Substitutions in an antibody Fv modelled against a DUF1653 protein

The target was a DUF1653 domain-containing protein from Gammaproteobacteria: MAIKTGFYRHYKGPFYQVLALAHHSETNEELVLYRALYGDFGLWVRPLDMFVSNVEVAGELVPRFSFVSEQAPAELPELPQLPF

Starting Fv, with heavy chain (HC) and light chain (LC) each numbered sequentially: VH: QVQLVQSGAEVKKPGASVKVSCKASGYTLLYVSMHWVRQAPGQGLEWMGRIGPLRSNIKYAPRLQDRVTMTRDTSTSTVYMELSSLRSEDTAVYYCARSLDDEASYWGQGTTVTVSS VL: DVVMTQSPLSLPVTLGQPASISCKSSQSLQPYDGFIGLNWFQQRPGQSPRRLIYWGTNKASGVPDRFSGSGSGTDFTLKISRVEAEDVGVYYCMQELQAPYTFGQGTRLEIK

Folding the sequences together gives this model.
Amino acid sequence: MAIKTGFYRHYKGPFYQVLALAHHSETNEELVLYRALYGDFGLWVRPLDMFVSNVEVAGELVPRFSFVSEQAPAELPELPQLPF
Amino acid sequence: QVQLVQSGAEVKKPGASVKVSCKASGYTLLYVSMHWVRQAPGQGLEWMGRIGPLRSNIKYAPRLQDRVTMTRDTSTSTVYMELSSLRSEDTAVYYCARSLDDEASYWGQGTTVTVSS
Amino acid sequence: DVVMTQSPLSLPVTLGQPASISCKSSQSLQPYDGFIGLNWFQQRPGQSPRRLIYWGTNKASGVPDRFSGSGSGTDFTLKISRVEAEDVGVYYCMQELQAPYTFGQGTRLEIK
């Protein structure tokens, strides 16, 4: 299951940036490396299956995170430079 | 299912250090940040800092940054908060709390630290 | 540091009646539409705090429908539509936009 790098929106509103898909070197678990686009812009990891999961909202299944764009949406503040 | 269990109460003298543990059961620390919050007797809540999965995710409250260290041991799913050069005003209940971008709210039971001569 | 100011600090309420707690921040907690760096916590007597509301308006898991969060920018409100005996405790707002994260002074809710 591939994941497109770029800007995503959580179904409750916050933006995130998916930076890479990685594998745990011992278990081969697929992990999404992403950045929260709020607060101190922390870097996080989450299993791919959890990242791409659906949630139930008002009786309908919607994606937890939806792809928005490859480039930063205009409404975002200036983003800190990534350390890599 | 998910619990945060903290180490037991401590009584310390001024100038000593205390290290409080917070063990997570039912999940891994890989995906979350853990906050430390303290509450002096009869007072409100004070955020002490946060430790996340990466070293760049560690932040301390400026008032405490010279005395607090937060670490984690992912093999035991435990985070630690160490506060040095203790003073009487450090007497408080110390809480660990999970901070997530989802629906769940998890706080440890609290660890009472008493600093007295 | 972002200062969080709650009012009232003491809130006596009759069972079954609504309650409303205000929280104001010294600067905006909303950098864009869809994110509000504001939490509400409840601390019942003798217990650890528990999160009620995150991102300004979202109820945490297991929080009754009678609790709701609203507001934007610098002005936020926690409402309890019908106060029950189990709602006694102290309520805190907390900003989680800019470290150091900061709490309001707390609002003590009591049944009169």

All structures and all gains or losses in binding were computed predictions, untested by experiment.

1. The starting design received HC S33→A, G52→M and R55→F. HC S33 had rested against target W44, HC G52 had only grazed it, and HC R55 had no stable contact. The mutant looked like an improvement in predicted binding and became the running best. HC A33 stayed on target W44, HC M52 covered target G42, L43 and W44, and HC F55 reached target L33. HC D102 also formed a salt bridge with target R64 and LC Y101 hydrogen-bonded to target D40, while HC L54 left target L43. Nonpolar side chains probably suited these hydrophobic strands, although no substitution was tested alone.

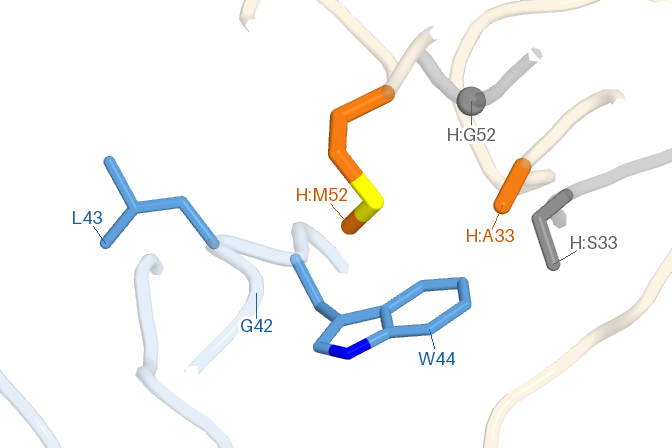
HC G52→M and S33→A with target G42, L43 and W44, showing old side chains in gray, new ones in orange and target residues in blue. Here and below, any dashes link polar atoms that lie close in one sampled model; a bond that most other predictions lack is treated as absent in the text.

2. HC S99→W was paired with LC D33→M. The serine had brushed target W44, and the aspartate's backbone had hydrogen-bonded to target R9. Following these substitutions, the complex showed impaired predicted binding, and the running best stood. Both new residues merely reproduced the old contacts. LC N58 gained a hydrogen bond to target K12, but LC Y32 lost its bond to the target L37 backbone and HC Y31 left target P47. The added bulk apparently brought no useful packing.

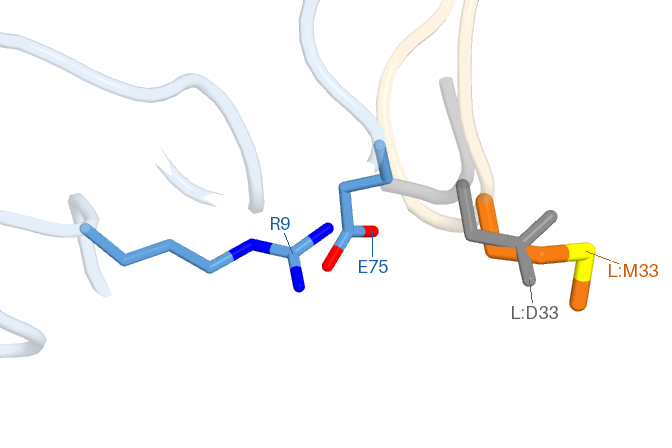
LC D33→M with target R9 and E75.

3. HC F55→Y and LC E96→D altered a ring that lay on target L33 and an acid in marginal contact with target G39. In short, the prediction was weaker binding, and neither was kept. HC Y55 lost target L33 and only skimmed target L43, while LC D96 remained marginal. HC L100 gained target W44, but HC M52 left target L43 and LC Y101 lost a hydrogen bond to target D40. The added hydroxyl may have been poorly suited to the leucine patch.

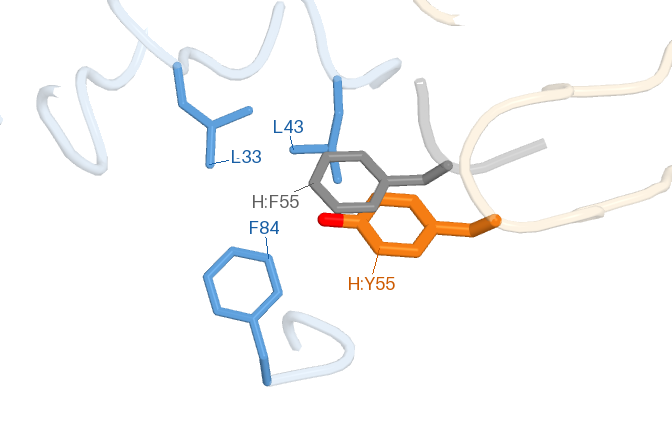
HC F55→Y with target L33, L43 and F84.

4. HC S99→F and D102→E both fell in CDR-H3. The serine had grazed target W44, while the aspartate had packed against and hydrogen-bonded to target H10 and formed salt bridges with target R46 and R64. The mutant was predicted to be an improvement and became the running best. HC E102 kept all those interactions, and HC F99 had no lasting contact. HC Y31 gained a backbone-to-backbone hydrogen bond with target V45 but left target P47, and HC L54 left target V45. The longer acid or a shift in the loops may have improved the fit, but the contacts did not separate these possibilities.

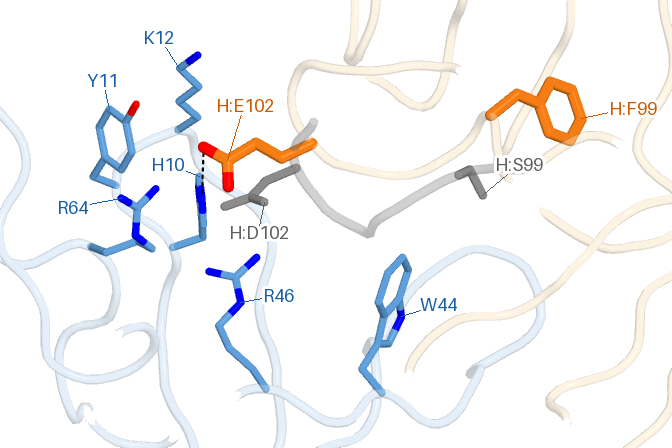
HC D102→E and S99→F with target H10, W44, R46 and R64.

5. LC F35→L and G37→L replaced a ring lying against target P14 and Y38 and a glycine with no stable contact. After these substitutions, modelled binding was impaired, and both were dropped. LC L35 retained both partners and LC L37 reached target Y38. However, LC E96 lost its packing on target Y38 and its backbone bond with target G39, and HC Y31 lost its backbone bond with target V45. The leucines may have disturbed the existing fit around target Y38.

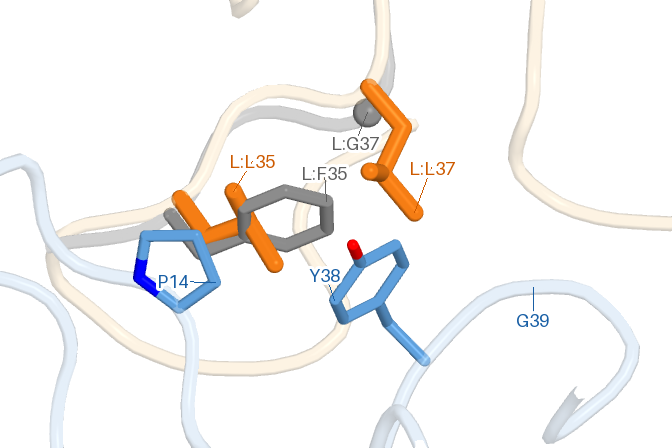
LC F35→L and G37→L with target P14, Y38 and G39.

6. HC L54→F was combined with LC F35→L. HC L54 had lightly touched target V45, and LC F35 had covered target P14 and Y38. The computed verdict was likely worse binding, so the running best was retained. HC F54 packed against target L31 and V45, and LC L35 kept the old partners. Nearby, HC Y31 lost its backbone bond, HC V32 left target W44 and HC M52 left target L43. The new ring seemed to gain its contacts at its neighbours' expense.

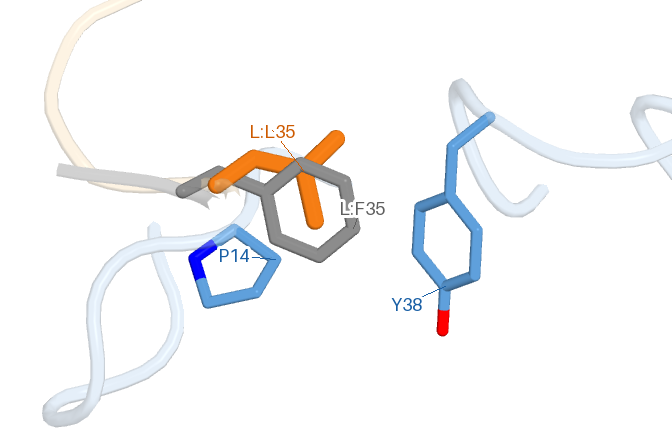
LC F35→L with target P14 and Y38.

7. The next mutant carried LC G34→P and Y54→L. The glycine had skirted target R9, K12, G13 and P14, and the framework tyrosine had both packed against and hydrogen-bonded to target K12. The mutant looked like a step backward in the prediction and was set aside. LC P34 settled on target G13, but LC L54 had no persistent contact, and HC E102 lost its salt bridge to target R46. Leucine lacks the reach and hydroxyl that had held the lysine, a loss that probably outweighed the new packing.

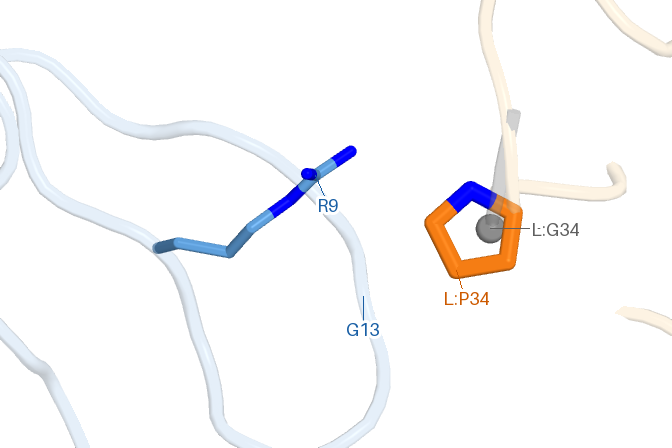
LC G34→P with target R9 and G13.

8. HC Y31→W came with HC L100→Y. HC Y31 had hydrogen-bonded to target E29, lain against target L31 and V45, and paired with the V45 backbone, while HC L100 had brushed target W44. Following the substitutions, the complex showed weaker predicted binding, and neither was adopted. HC W31 kept the packing and backbone bond and added target H24, but lost the bond to target E29. HC Y100 remained peripheral. This suggested that the hydroxyl at HC 31 was worth more than a larger ring.

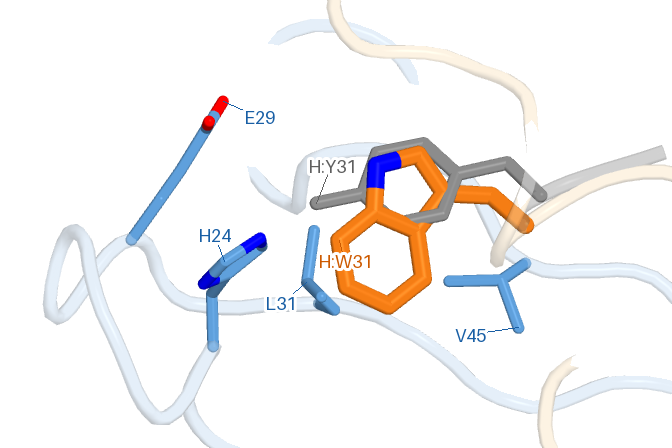
HC Y31→W with target H24, E29, L31 and V45.

9. HC Y31→R and LC F35→L removed the tyrosine on target E29, L31 and V45 and the phenylalanine on target P14 and Y38. In brief, much worse binding was predicted, and the running best stood. HC R31 formed a salt bridge with target E29 and kept the packing, but lost the backbone bond with target V45. LC L35 kept its partners, while LC Y32 lost its bond to the target L37 backbone. A charge pair apparently could not make up for the two rings.

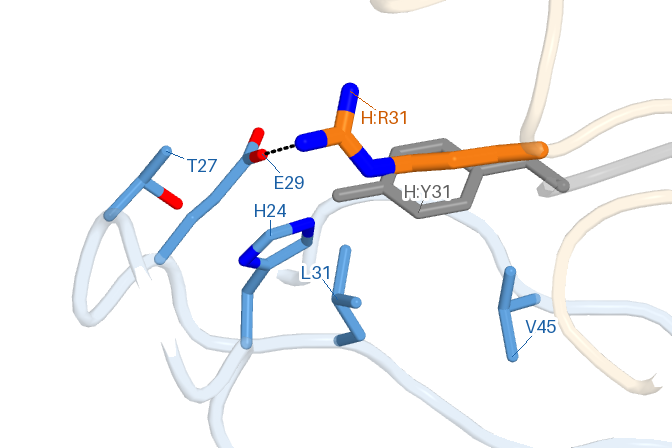
HC Y31→R with target E29, L31 and V45.

10. HC V32→S, HC L54→F and LC F35→L were made together. HC V32 had rested on target W44, HC L54 had grazed target V45, and LC F35 had lain on target P14 and Y38. The mutant was predicted to be a step backward and was discarded. HC S32 lost the tryptophan, HC F54 again reached target L31 and V45, and LC L35 held its contacts. As in mutant 6, HC Y31 lost its backbone bond and HC M52 left target L43, consistent with crowding by HC F54.

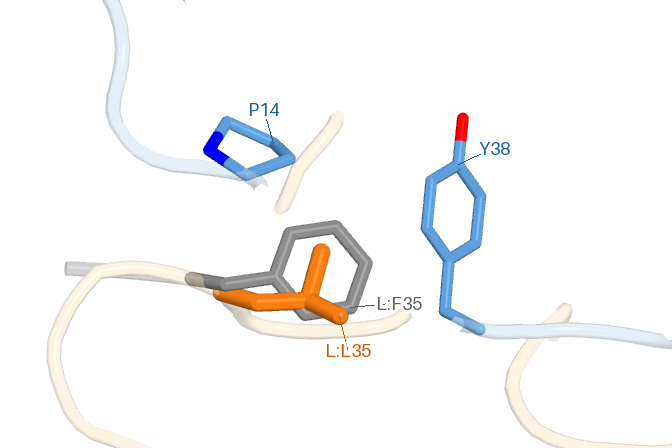
LC F35→L beside target P14 and Y38.

11. HC F55→I accompanied LC G34→I and F35→L. HC F55 had covered target L33 and L43, LC G34 had loosely bordered target R9 and K12 to P14, and LC F35 had covered target P14 and Y38. With these substitutions, modelled binding was severely impaired, and none was kept. HC I55 moved to target V45, and LC I34 met target G13 and P14, while LC L35 lost stable contact. HC Y31 lost both its packing and its backbone bond. The branched side chains may have pushed the binder into a less favorable position.

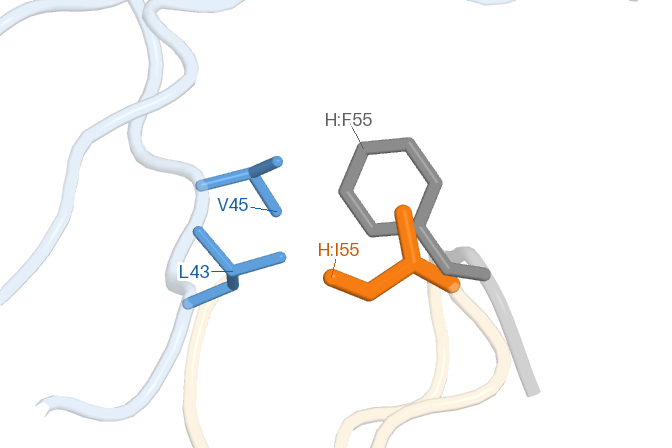
HC F55→I with target L43 and V45, the old binder superimposed on the new pose.

12. HC V32→Y was combined with LC P31→Y and Y32→D. HC V32 had rested on target W44, and LC P31 had grazed target E75. LC Y32 had packed against target P14, F15 and L76 and hydrogen-bonded to the backbones of target F15 and L37. The prediction, in short, was far weaker binding, and the running best was unchanged. LC D32 lost all these interactions and only brushed target E75. LC Y31 reached target Y38 and P77, but HC Y32 made only glancing contacts. A short acid probably could not fill the tyrosine's site, particularly beside a glutamate.

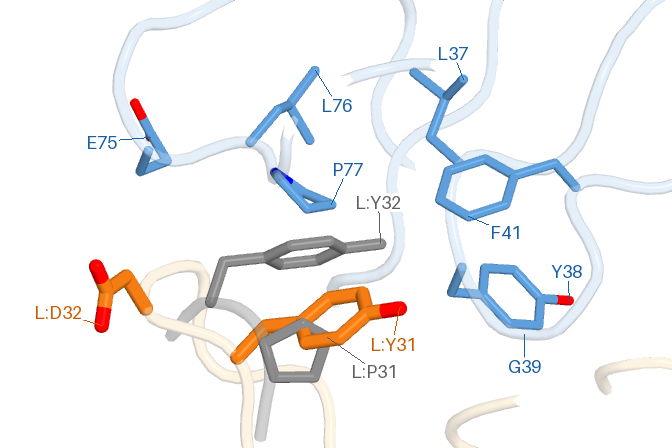
LC Y32→D and P31→Y with target L37, Y38, E75, L76 and P77.

13. HC D101→K and LC Y32→R replaced an aspartate at the edge of target W44 and the tyrosine engaging target P14, F15, L37 and L76. The mutant looked like a large step backward in predicted binding and was not carried forward. It could not be placed reliably on the target, so no new contacts could be assigned. Loss of the tyrosine was a plausible cause, although the charge reversal in CDR-H3 may have contributed.

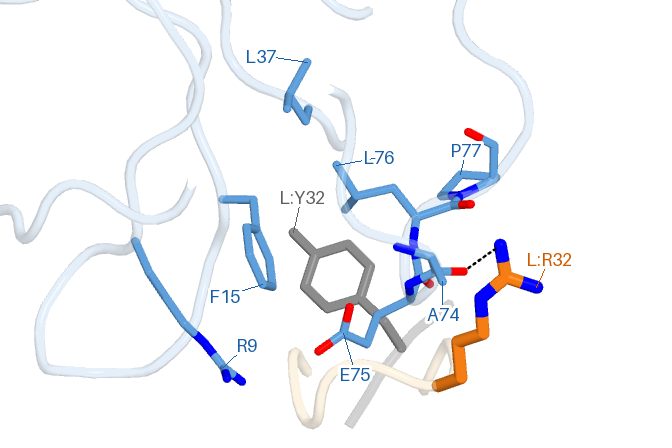
LC Y32→R with target R9, F15, L37, E75 and L76.

14. HC Y31→H and LC Y32→E changed the tyrosine on target E29, L31 and V45 and the one on target P14, F15, L37 and L76. Following the substitutions, the complex showed greatly impaired predicted binding, and both were rejected. The modelled arrangement was too uncertain to interpret. Each tyrosine had combined packing with hydrogen bonding, so the mutant may have lost an anchor on each chain.

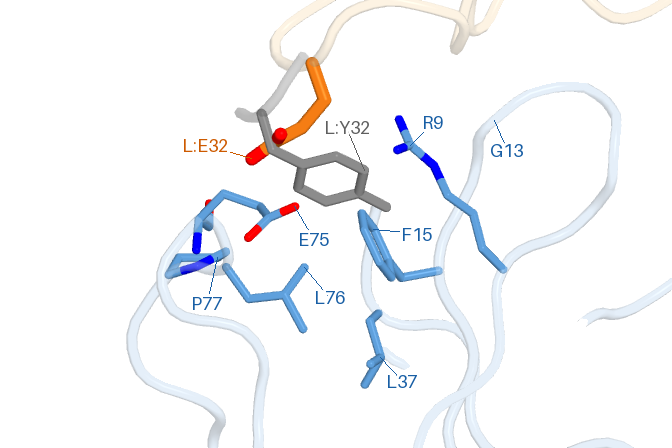
LC Y32→E with target R9, F15, L37, E75 and L76.

15. HC V32→I was joined by LC Y32→M and F35→W. HC V32 had contacted target W44, LC Y32 had engaged target P14, F15, L37 and L76, and LC F35 had covered target P14 and Y38. The computed verdict was much worse binding, leaving the running best in place. LC M32 retained only packing on target F15, and HC I32 lost the tryptophan. LC W35 added target G39, but LC E96 lost its backbone bond to that residue. Hydrophobicity alone appeared insufficient at LC 32.

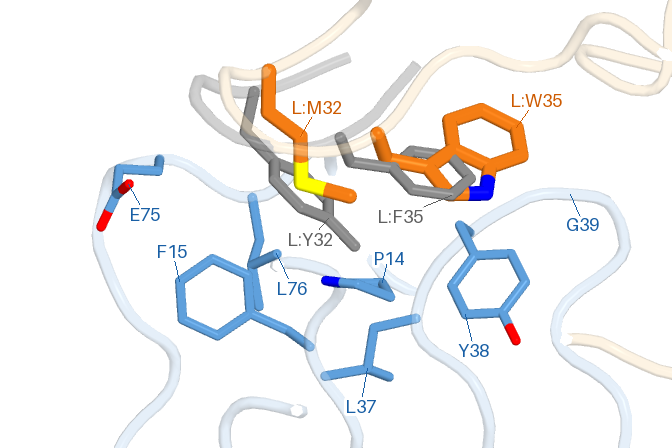
LC Y32→M and F35→W with target P14, F15, L37, Y38 and G39.

16. HC T28→N and L100→Y altered a threonine with no stable contact and a leucine that skimmed target W44. The mutant was modelled as a step backward and was dropped. Neither new residue engaged the target steadily. HC Y31 lost its backbone bond, HC V32 left target W44 and HC E102 lost target R46, despite new packing on target V45 and P47. The effect was presumably indirect, since the local contacts did not explain it.

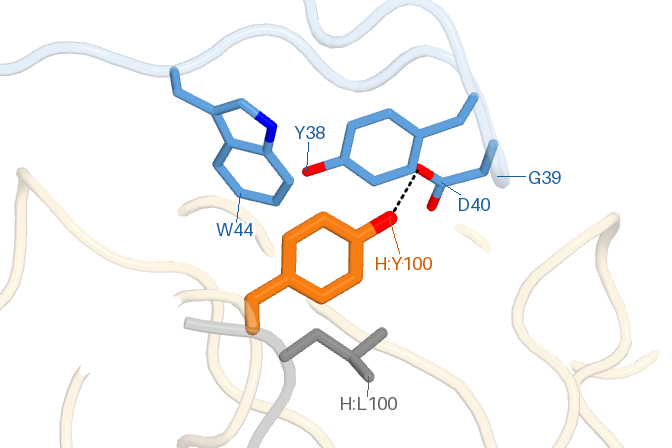
HC L100→Y with target Y38, G39, D40 and W44.

17. HC Y31→F, HC F55→Y and LC F35→M changed three aromatic residues. The first had engaged target E29, L31 and V45, the second target L33 and L43, and the third target P14 and Y38. After these substitutions, predicted binding was impaired, and the running best stood. HC F31 kept its packing but lost the hydrogen bonds with target E29 and V45. HC Y55 again lost target L33, while LC M35 kept both partners. Together with mutants 3 and 8, this suggested that a hydroxyl was useful at HC 31 and unwelcome at HC 55.

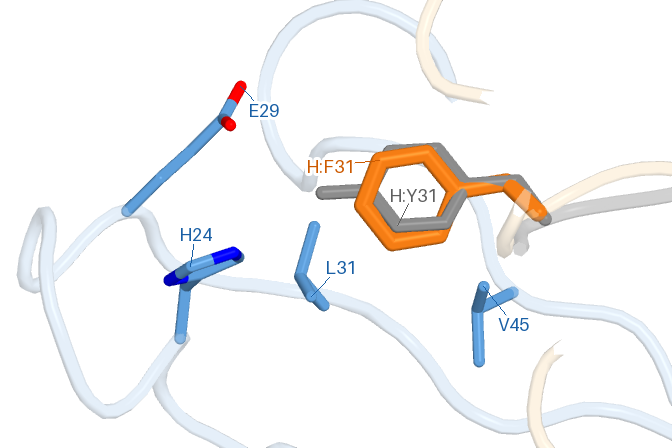
HC Y31→F with target H24, E29, L31 and V45.

18. HC N57→I was paired with LC D33→P. The asparagine had lightly touched target P83, and the aspartate's backbone had hydrogen-bonded to target R9. In short, better binding was predicted, and the mutant became the running best. HC I57 packed against target P83 and LC P33 preserved the backbone bond, while LC Y32 gained target E75 and LC A99 gained target D40. Isoleucine plausibly suited the nonpolar ring of target P83, and the new proline may have stiffened CDR-L1, but their contributions were not separated.

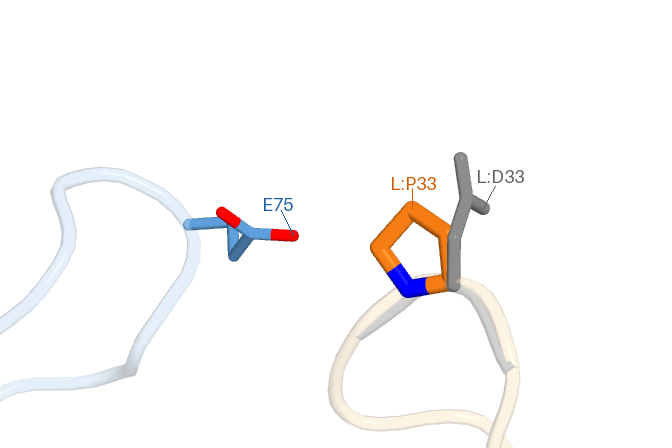
LC D33→P with target E75.

The best design overall was mutant 18, which carried HC S33→A, G52→M, R55→F, N57→I, S99→F and D102→E together with LC D33→P. It was predicted to bind far better than the starting design, and its interface was modelled with confidence.

Final sequence: VH: QVQLVQSGAEVKKPGASVKVSCKASGYTLLYVAMHWVRQAPGQGLEWMGRIMPLFSIIKYAPRLQDRVTMTRDTSTSTVYMELSSLRSEDTAVYYCARFLDEEASYWGQGTTVTVSS VL: DVVMTQSPLSLPVTLGQPASISCKSSQSLQPYPGFIGLNWFQQRPGQSPRRLIYWGTNKASGVPDRFSGSGSGTDFTLKISRVEAEDVGVYYCMQELQAPYTFGQGTRLEIK

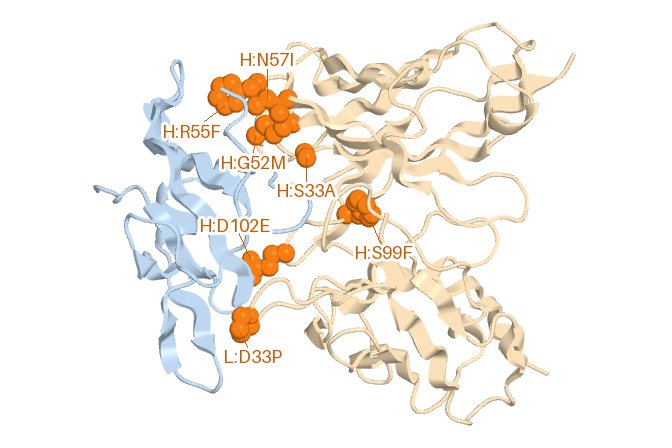
The final complex, with the target in pale blue, the binder in pale orange and side chains that differ from the start as orange spheres.

For this target, the predictions favored a tyrosine anchor on each chain. LC Y32 packed among target P14, F15, E75 and L76 while bonding to the backbones of target F15 and L37. HC Y31 lay on target L31 and V45 while bonding to target E29 and the V45 backbone. Every mutant lacking either tyrosine had weaker predicted binding, always by a large margin for LC Y32, although each also carried other substitutions.

Around these anchors, the predictions favored nonpolar side chains: valine at HC 32 and methionine at HC 52 around target W44, phenylalanine at HC 55 on target L33, isoleucine at HC 57 on target P83, and phenylalanine at LC 35 on target P14 and Y38. The favored polar partners were an acid at HC 102 for target H10 and R64, HC R50 and LC Y101 for target D40, and LC Y54, supported by packing from LC W55, for target K12. LC 33, 96 and 97 bonded through their backbones, and LC 33 accepted proline.

The predictions disfavored mutants that replaced the interface rings with aliphatic or charged side chains, added a hydroxyl at HC 55, or added bulk at HC 54, HC 100, LC 34 or LC 37. New packing was generally not expected to help when it came at the cost of existing hydrogen bonds.